# Shaping an antibody interface against CSL4

The target is CSL4 from amniotes, a component of the RNA-processing exosome complex. Its site is a broad surface of strands and loops, mixing hydrophobic side chains with polar groups and exposed backbone.

Target sequence: MAPPARYCIPGERLCSTEEATAGSGTYTRHGFIFSSLAGCLERKNEDNELPVVSVVRDSESQLLPNVGAVVTCKVCSINSRFAKVHILYVGSTPLKSTFRGTIRREDIRATEKDKVEVYKSFRPSDIVLAKVISLGDAQSNYLLSTAENELGVVVARSEAGVQMVPISWCEMQCPRTHTKEFRKVARVQPQFLQT

Starting antibody Fv: VH: EVTLKESGPALVKPTQTLTLTCTFSGFSLKNQQGAVGWIRQPPGKALEWLANINENDIKIYNPSLKNRLTISKDTSKNQVVLTMTNMDPVDTATYYCARKYGFFLEVWGQGTMVTVSS VL: DIQMTQSPSSLSASVGDRVTITCLASEDNILFLAWYQQKPGKAPKLLIYANLTLQSGVPSRFSGSGSGTDYTLTISSLQPEDFATYYCQQHTVANQTFGGGTKVEIK

In silico complex, binder last:
């Protein structure tokens, strides 16, 4: 069994500057080299020079969307059957890479599903809260739902480029031009709807 | 009710390592109930975000400070720990932890003042 | 990184005045913007998230607006309890940045 790599804690004294040169993840004070991070010690030896010591963090985990997760999406395109979106957040955590999703017409609302129109629900560039209902093929096209009242459009801009104000569950209004547009609006708390 | 409280030393000498603990209640870092973030504010100055950690141990650091910061959690104790190495008098600030729910810092702790001086 | 330039840095106004605070982003790729109120000696308090949405318990005299790189917090009729410093915060996929703050003083 090979011995485990040396793990350093923040502020741990590593060695003298007479024994090594400080590399990444370290700092020098009063003739000594200290770990600036929690991580594994690395030593790189060079002929005719002092070795370089570094401390390297563990690799970060990549968060993936799971079934039941609430995600924040940006609408890319729409047609009569579905909206295509890019998933940007899982909960409060930004994703490092963009994942793709689809909100099908039948997944937009819980009630009156046969009366739902995608064009009255979403527009390209809308920011939408949705829930993952399926991971799709090889996690490459997630199926999403806005059927819950708390899900749907949270940010939409009017033709004038101004963020619209929700005025009902199905309409938003430009505060500058007063024009109204249909959206499947994420439910805000009732006490704030008509302020 | 969601609450958070910061704890740690009020005084730290230059070059020392600061360790702060955020103890929270009313939520847990399980079942996607949010994240905990750290923010500091030097006296009379603007807020500065430091780091976040979520239930899946995803850690995000302010790029200008990431070489000095380590964030960790103990889910069973509802605690998040922030460690900042090589402290300097310019790091004197009030340090806050806050619950990040969705995209925003919904609930903040009362803050703890940390002074860095000889 | 996106820089948030907040203006003015301070202002004085009378009770009943309409007050406007502006945040300017260095890039047009902000996903969400929030506004916080901080009273002296206290922790910040979330006022507005997702550009326009008031947090629970926030009076309706507060409103947010904005487009692209320009974002505004408006207090329609300033009250004595609104003396505070106000901060904007942007959230992109990679980063979170606060503005420099605007101190509102009541004459």

Nothing here is measured in a lab: structures and outcomes alike are computed predictions. Each mutant is compared with the parent sequence, meaning the best design so far. Binder residues carry VH or VL, and all others belong to the target. Numbering is sequential along each chain.

## The VH loops and their VL neighbors

What happens when VH G102A in CDR-H3 accompanies VL L52M in CDR-L2? Predicted binding is essentially unchanged, so neither is kept. VH Ala102 meets Leu193, whereas glycine only grazes Ser92. VL Met52 retains leucine's contact with Val165 and also reaches Gln163, but the extra packing brings no evident benefit.

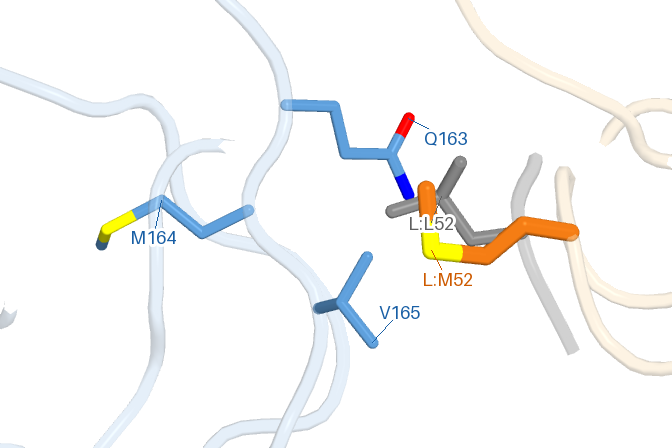
VL L52M is shown with the old side chain in gray, the new one in orange, and target Gln163, Met164 and Val165 in blue. In every panel, a dashed line is a polar contact in that particular model; the text follows the consensus of the predictions, so the two can differ.

How does CDR-H2 respond to VH N54P with VH Y61N? The pair is predicted to diminish binding and is dropped. In the parent sequence, VH Asn54 hydrogen-bonds to Thr93, while VH Tyr61 lies against Arg57 and hydrogen-bonds to it. The mutant cannot be placed reliably, but proline lacks asparagine's amide, and asparagine may be too short to substitute for tyrosine.

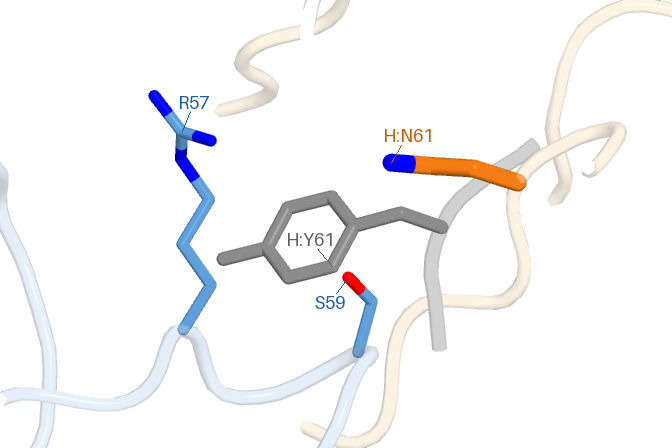
VH Y61N is shown beside target Arg57 and Ser59.

What follows from adding hydroxyls through VH F103Y and VL F32Y? They are predicted to diminish binding, so both phenylalanines stay. VH Phe103 in CDR-H3 rests on Tyr89 and Leu129, and VL Phe32 in CDR-L1 on Val154. Burying a hydroxyl among these largely nonpolar groups could be costly, though the mutant's pose is uncertain.

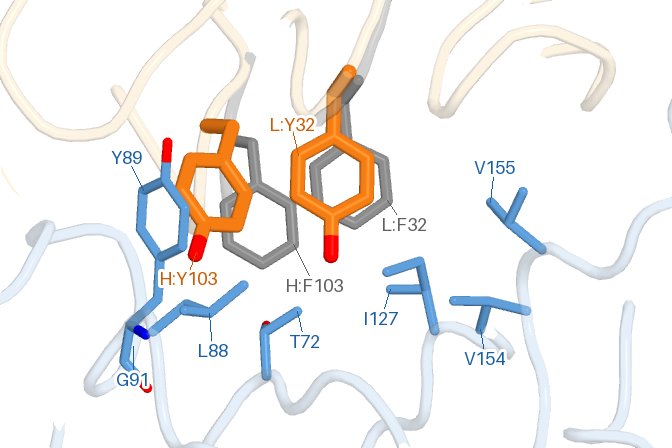
VH F103Y and VL F32Y are laid onto the earlier design's pose, near target Tyr89, Ile127 and Val154.

Does enlarging side chains in both CDR3 loops, with VH G102R and VL V93I, matter? Modelled binding holds level, and the parent sequence stands. VH Arg102 only brushes Ser92 and Leu129, while VL Ile93 sits against Leu88 as valine does. The added bulk apparently finds little to grip.

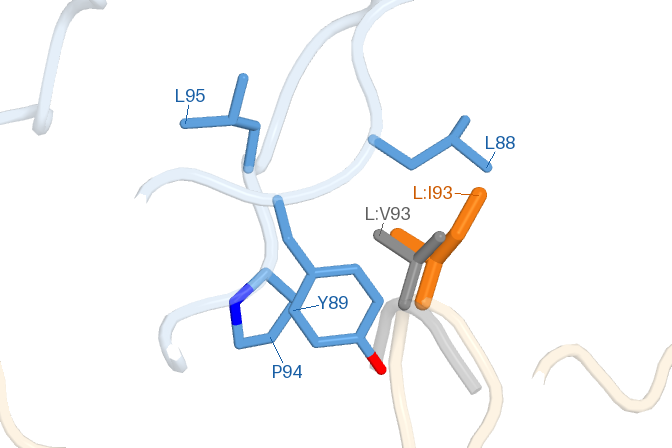
VL V93I is shown with target Leu88, Tyr89, Pro94 and Leu95.

What comes of VH A35D in CDR-H1 with VH N56V in CDR-H2? This mutant is predicted to diminish binding and is set aside. VH Ala35 has no stable target contact, and VH Asn56 leans on Leu63. No dependable pose emerges, so the cause is open: the new charge or the branched valine might disturb its loop.

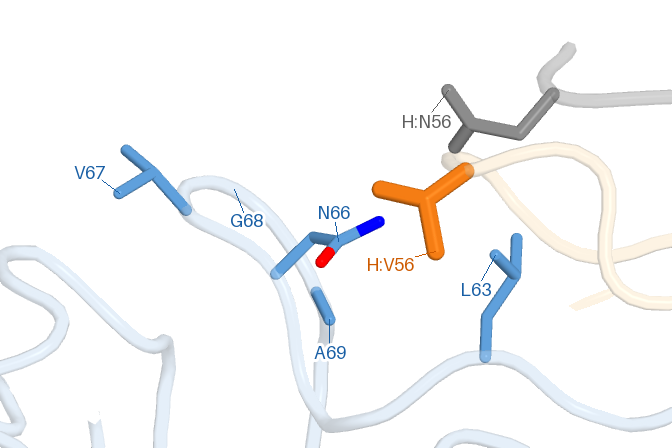
VH N56V is shown near target Leu63, Asn66 and Ala69.

How does the CDR-H2 charge reversal VH K59E fare alongside VH F103L? Together they are predicted to diminish binding, and neither is retained. VH Lys59 lies at the edge of Glu60, which glutamate could repel. Leucine may also fit Tyr89 and Leu129 less well than the ring of VH Phe103. Without a trustworthy pose, both remain conjectures.

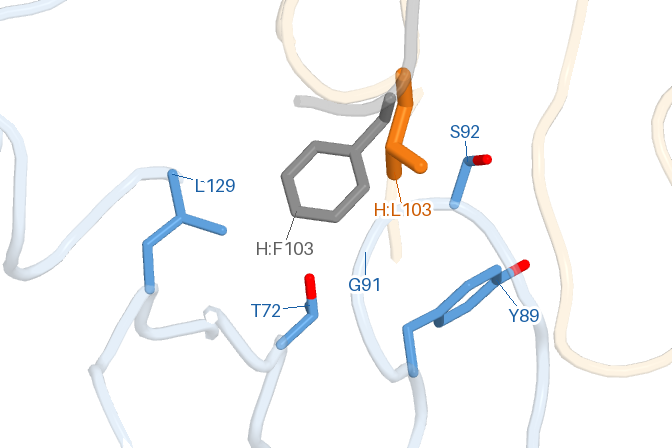
VH F103L is shown among target Thr72, Tyr89 and Leu129.

## CDR-L2 and the surrounding loops

What happens when two alanines grow, through VL A50W and VL A94R? The combination is predicted to boost binding and becomes the parent sequence. Neither alanine holds a steady contact. VL Trp50 in CDR-L2 now covers Leu129 and Val154, and its backbone hydrogen-bonds to Gln163, while VL Arg94 in CDR-L3 has no consistent partner in this model.

Elsewhere, VL Phe32 gains Tyr89, and VH Asn67 loses its backbone bond to Ser36. Filling a hydrophobic patch with an indole is a plausible explanation, although neither replacement is tested alone.

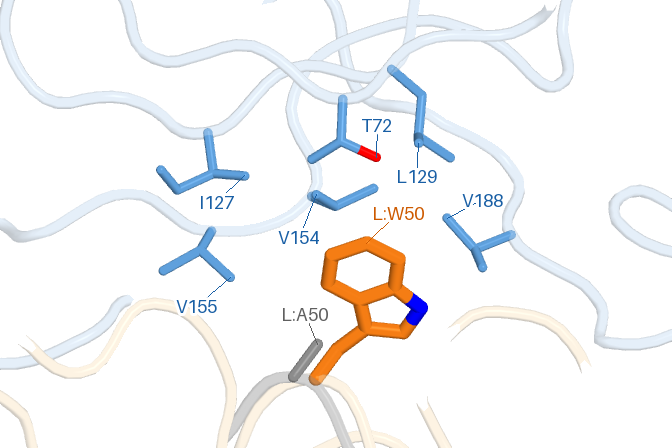
VL A50W is shown with target Ile127, Leu129, Val154 and Val155.

On this background, what do VL N51L and VL V93I do? They are predicted to diminish binding sharply and are discarded. VL Asn51 in CDR-L2 nestles against Gln163 and forms a hydrogen bond that leucine's side chain cannot make. VL Val93 now only skims Tyr89, Pro94 and Leu95. Since VL V93I is tolerated in an earlier mutant, suspicion falls on the lost amide, though the background differs and this pose is unresolved.

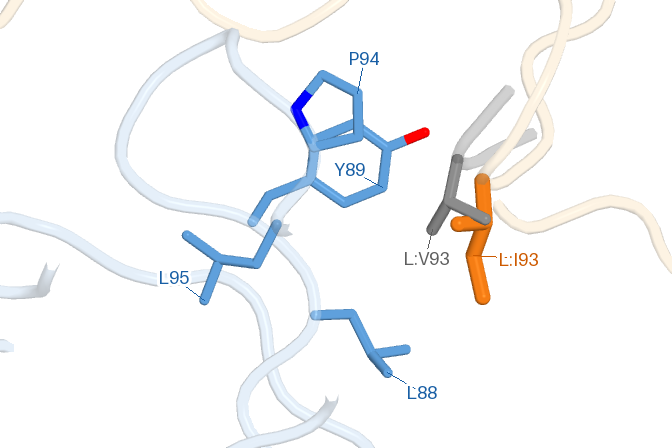
VL V93I is shown beside target Tyr89, Pro94 and Leu95.

Where does VH Y61L lead when paired with VL L31I in CDR-L1? This mutant is predicted to diminish binding greatly, leaving the parent sequence in place. Leucine cannot reproduce the hydrogen bond from VH Tyr61 to Arg57, and isoleucine reshapes the side chain with which VL Leu31 meets Leu88. The pose is unreliable, but two setbacks involving VH Tyr61 suggest that its ring and hydroxyl suit the arginine.

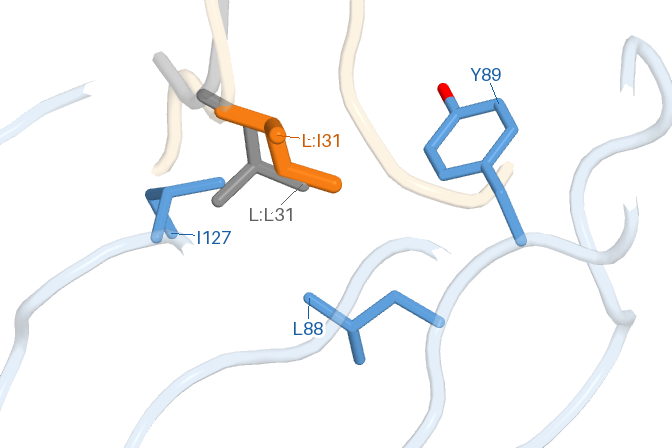
VL L31I is shown near target Leu88, Tyr89 and Ile127.

What is the effect of two new tyrosines, VH Q33Y in CDR-H1 and VL L52Y? They are predicted to diminish binding and are not kept. VH Tyr33 presses on Gly91, Leu193 and Gln194 and bonds to the Ser92 backbone, where glutamine makes only glancing contacts. VL Tyr52 trades leucine's Gln163 contact for Pro166 and a bond to the Val154 backbone.

Framework contacts also appear, but VL Trp50 loses its backbone bond to Gln163. Loosening the hold on Gln163 may outweigh the gains, though the contacts do not settle this.

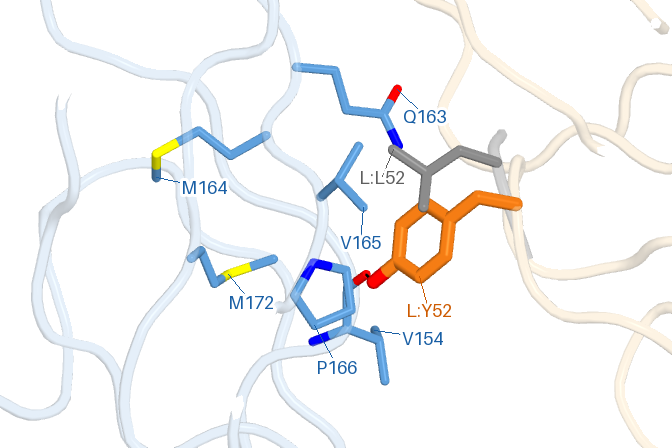
VL L52Y is shown with target Val154, Gln163 and Pro166.

## CDR-H2, CDR-H3 and CDR-L2

How do the flexible side chains of VH N56K and VH F103M fare? They are predicted to boost binding greatly, and both enter the parent sequence. Where asparagine rests on Leu63, the longer VH Lys56 hydrogen-bonds to Asn66. VH Met103 keeps Tyr89 but gives up phenylalanine's contacts with Thr72 and Ser92.

Farther away, VH Gln33 settles on Gly91, VL Gly66 pairs backbones with Gln163, and VL Tyr71 bonds to Arg157. These scattered gains suggest that the pair lets the whole Fv seat differently.

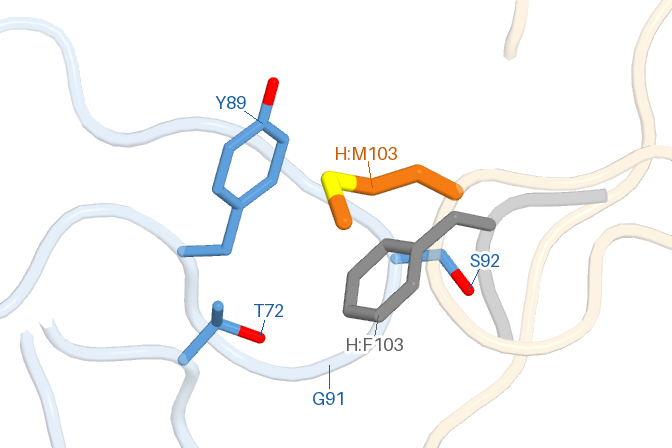
VH F103M is shown among target Thr72, Tyr89, Gly91 and Ser92.

What if VH M103F restores the ring while VL L52A shortens the leucine? The mutant is predicted to diminish binding, so methionine and leucine remain. VH Phe103 recovers Thr72 and Ser92, but VL Ala52 loses Val165 and scarcely reaches Gln163. Either the rigid ring or the missing leucine packing could be responsible.

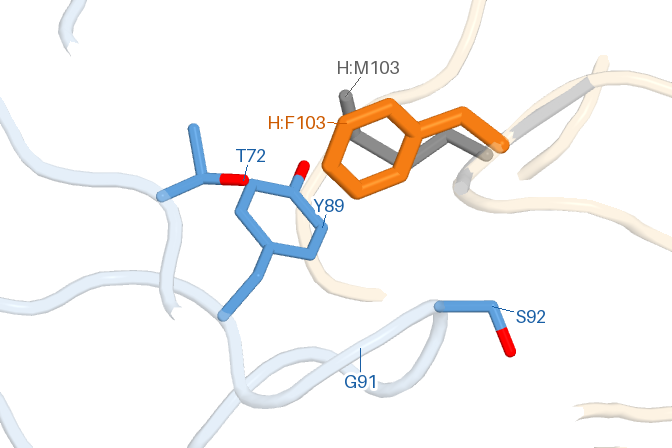
VH M103F is shown beside target Thr72, Tyr89 and Ser92.

Do VL L54Q and VL Q55S, farther along CDR-L2, alter anything? Predicted binding stays about the same, and neither is adopted. These positions lack persistent target contacts before and after replacement, which probably explains their tolerance.

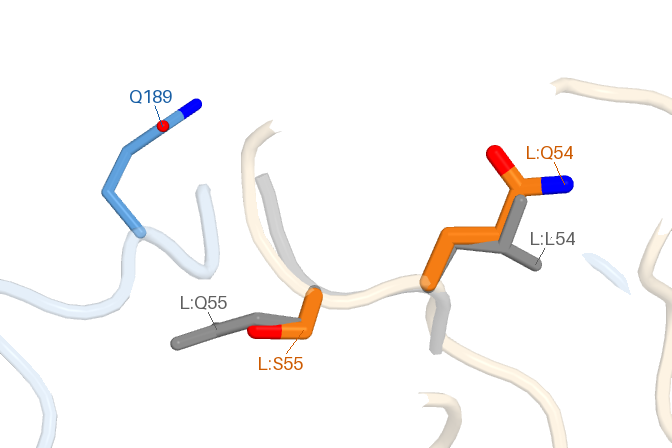
VL L54Q and VL Q55S are shown with target Gln189.

What results from removing one side chain with VL L31G and enlarging another with VL T53Y? The pair is predicted to boost binding and is carried forward. VL Leu31 has no stable contact by now, and glycine only grazes Val155 and Gln163. Whereas VL Thr53 touches Val188 and Gln189, tyrosine spans Pro166, Val188 and Phe192 and bonds to the Val154 backbone.

VL Trp50 also gains Ile127, while VH Lys100 and VL Ser67 bond to the backbones of Ser92 and Gly161, respectively. The bonds from VL Gly66 and VL Tyr71 disappear. Tyrosine seems suited to a hydrophobic patch edged by free backbone, though glycine's flexibility may contribute.

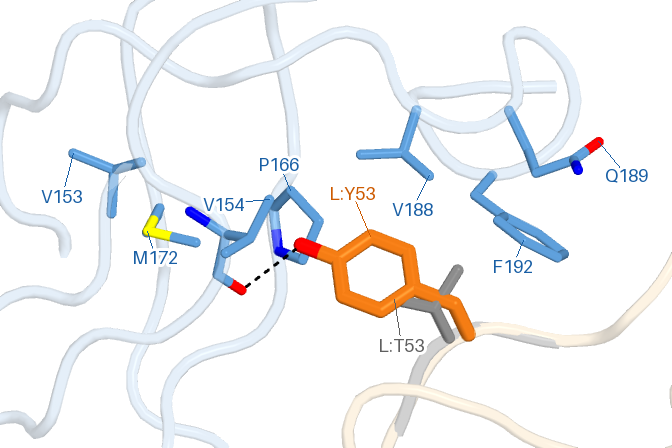
VL T53Y is shown with target Val154, Pro166, Val188 and Phe192.

## The CDR3 and CDR1 loops

How does CDR-L3 take VL R94H with VL Q96V? These replacements are predicted to diminish binding and are dropped. In the current parent sequence, VL Arg94 forms a salt bridge with Glu60, bonds to the Pro94 backbone and lies along Pro94 and Lys96. VL Gln96 hydrogen-bonds to Tyr89.

Neither new residue holds a contact, and some packing elsewhere is lost. Fresh bonds from VH Tyr101 to the Gln191 backbone and from VL His91 to Tyr89 apparently cannot make up for the long polar side chains.

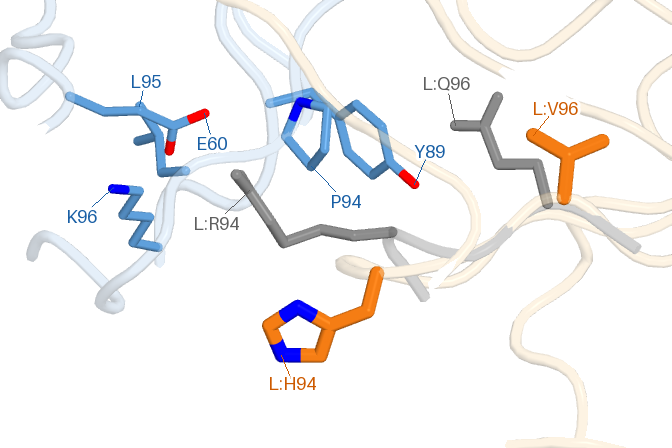
VL R94H and VL Q96V are shown near target Glu60, Tyr89, Pro94 and Lys96.

What about the aromatic exchanges VH Y101W and VL F32Y? They are predicted to diminish binding, so the parent sequence stands. VH Trp101 skims Ser92 just as tyrosine does, and VL Tyr32 retains Tyr89 and Ile127, so local contacts do not explain the result. The cost may be indirect, since VH Lys56 loses its bond to Asn66 and VL Gln96 its bond to Tyr89.

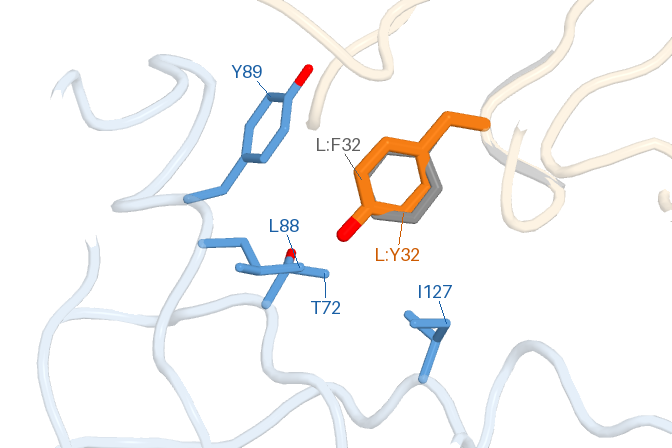
VL F32Y is shown among target Thr72, Leu88, Tyr89 and Ile127.

What do VH G34N and VL I30V do in the CDR1 loops? Computed binding is comparable, and neither is taken up. VH Asn34, like glycine, hardly reaches Ser92, while VL Val30 reduces isoleucine's packing on Ile127 to a light touch. VH Ile58 loses Thr93, and VL Tyr49 exchanges packing on Val188 for a bond to its backbone. These shifts may be minor or may offset each other.

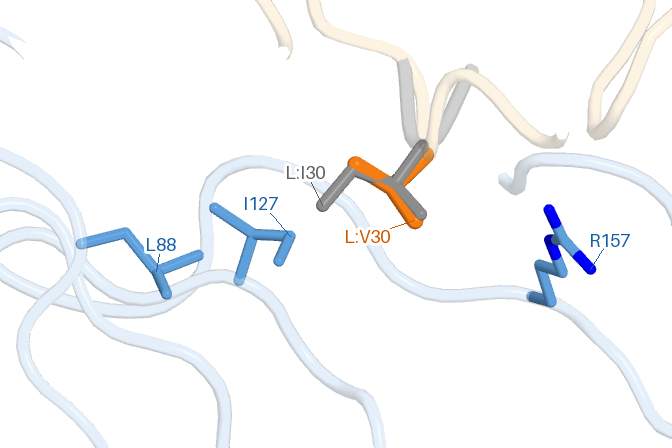
VL I30V is shown beside target Leu88, Ile127 and Arg157.

## The whole interface

The best design combines VH N56K and F103M with VL L31G, A50W, T53Y and A94R. Together they are predicted to boost binding greatly over the start, and the interface is modelled with confidence.

Final design: VH: EVTLKESGPALVKPTQTLTLTCTFSGFSLKNQQGAVGWIRQPPGKALEWLANINEKDIKIYNPSLKNRLTISKDTSKNQVVLTMTNMDPVDTATYYCARKYGMFLEVWGQGTMVTVSS VL: DIQMTQSPSSLSASVGDRVTITCLASEDNIGFLAWYQQKPGKAPKLLIYWNLYLQSGVPSRFSGSGSGTDYTLTISSLQPEDFATYYCQQHTVRNQTFGGGTKVEIK

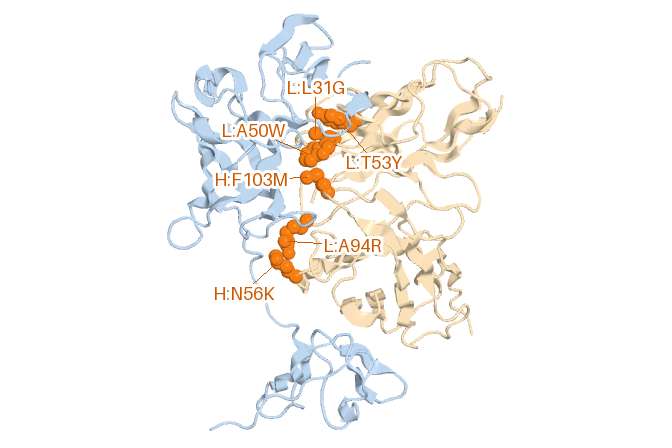
The final complex is shown with the target in pale blue, the binder in pale orange and the side chains that differ from the start as orange spheres.

What does CSL4 want from a binder? Because replacements come in pairs, individual preferences are inferences. In CDR-L2, the predictions favor large aromatics on hydrophobic surface: VL Trp50 over Ile127, Val154 and Val155, and VL Tyr53 against Pro166, Val188 and Phe192. Between them, they favor the amide of VL Asn51 for Gln163 and a medium nonpolar side chain, leucine or methionine, at VL position 52.

Around Tyr89, they favor flexible VH Met103, nonpolar VL Phe32 and hydrogen-bonding VL Gln96. Long basic side chains, VH Lys56 and VL Arg94, reach Asn66 and Glu60. VH Asn54 and VH Tyr61 keep their bonds to Thr93 and Arg57, while the unaltered framework residues VH Thr70, VH Thr83 and VH Thr85 rest on Pro10.

The predictions argue against removing those polar partners, adding a hydroxyl at VL position 32, placing alanine or tyrosine at VL position 52 and, more tentatively, introducing acids at VH positions 35 and 59. They favor added bulk where it covers unused hydrophobic surface and preserves the hydrogen bonds that the CDRs already make.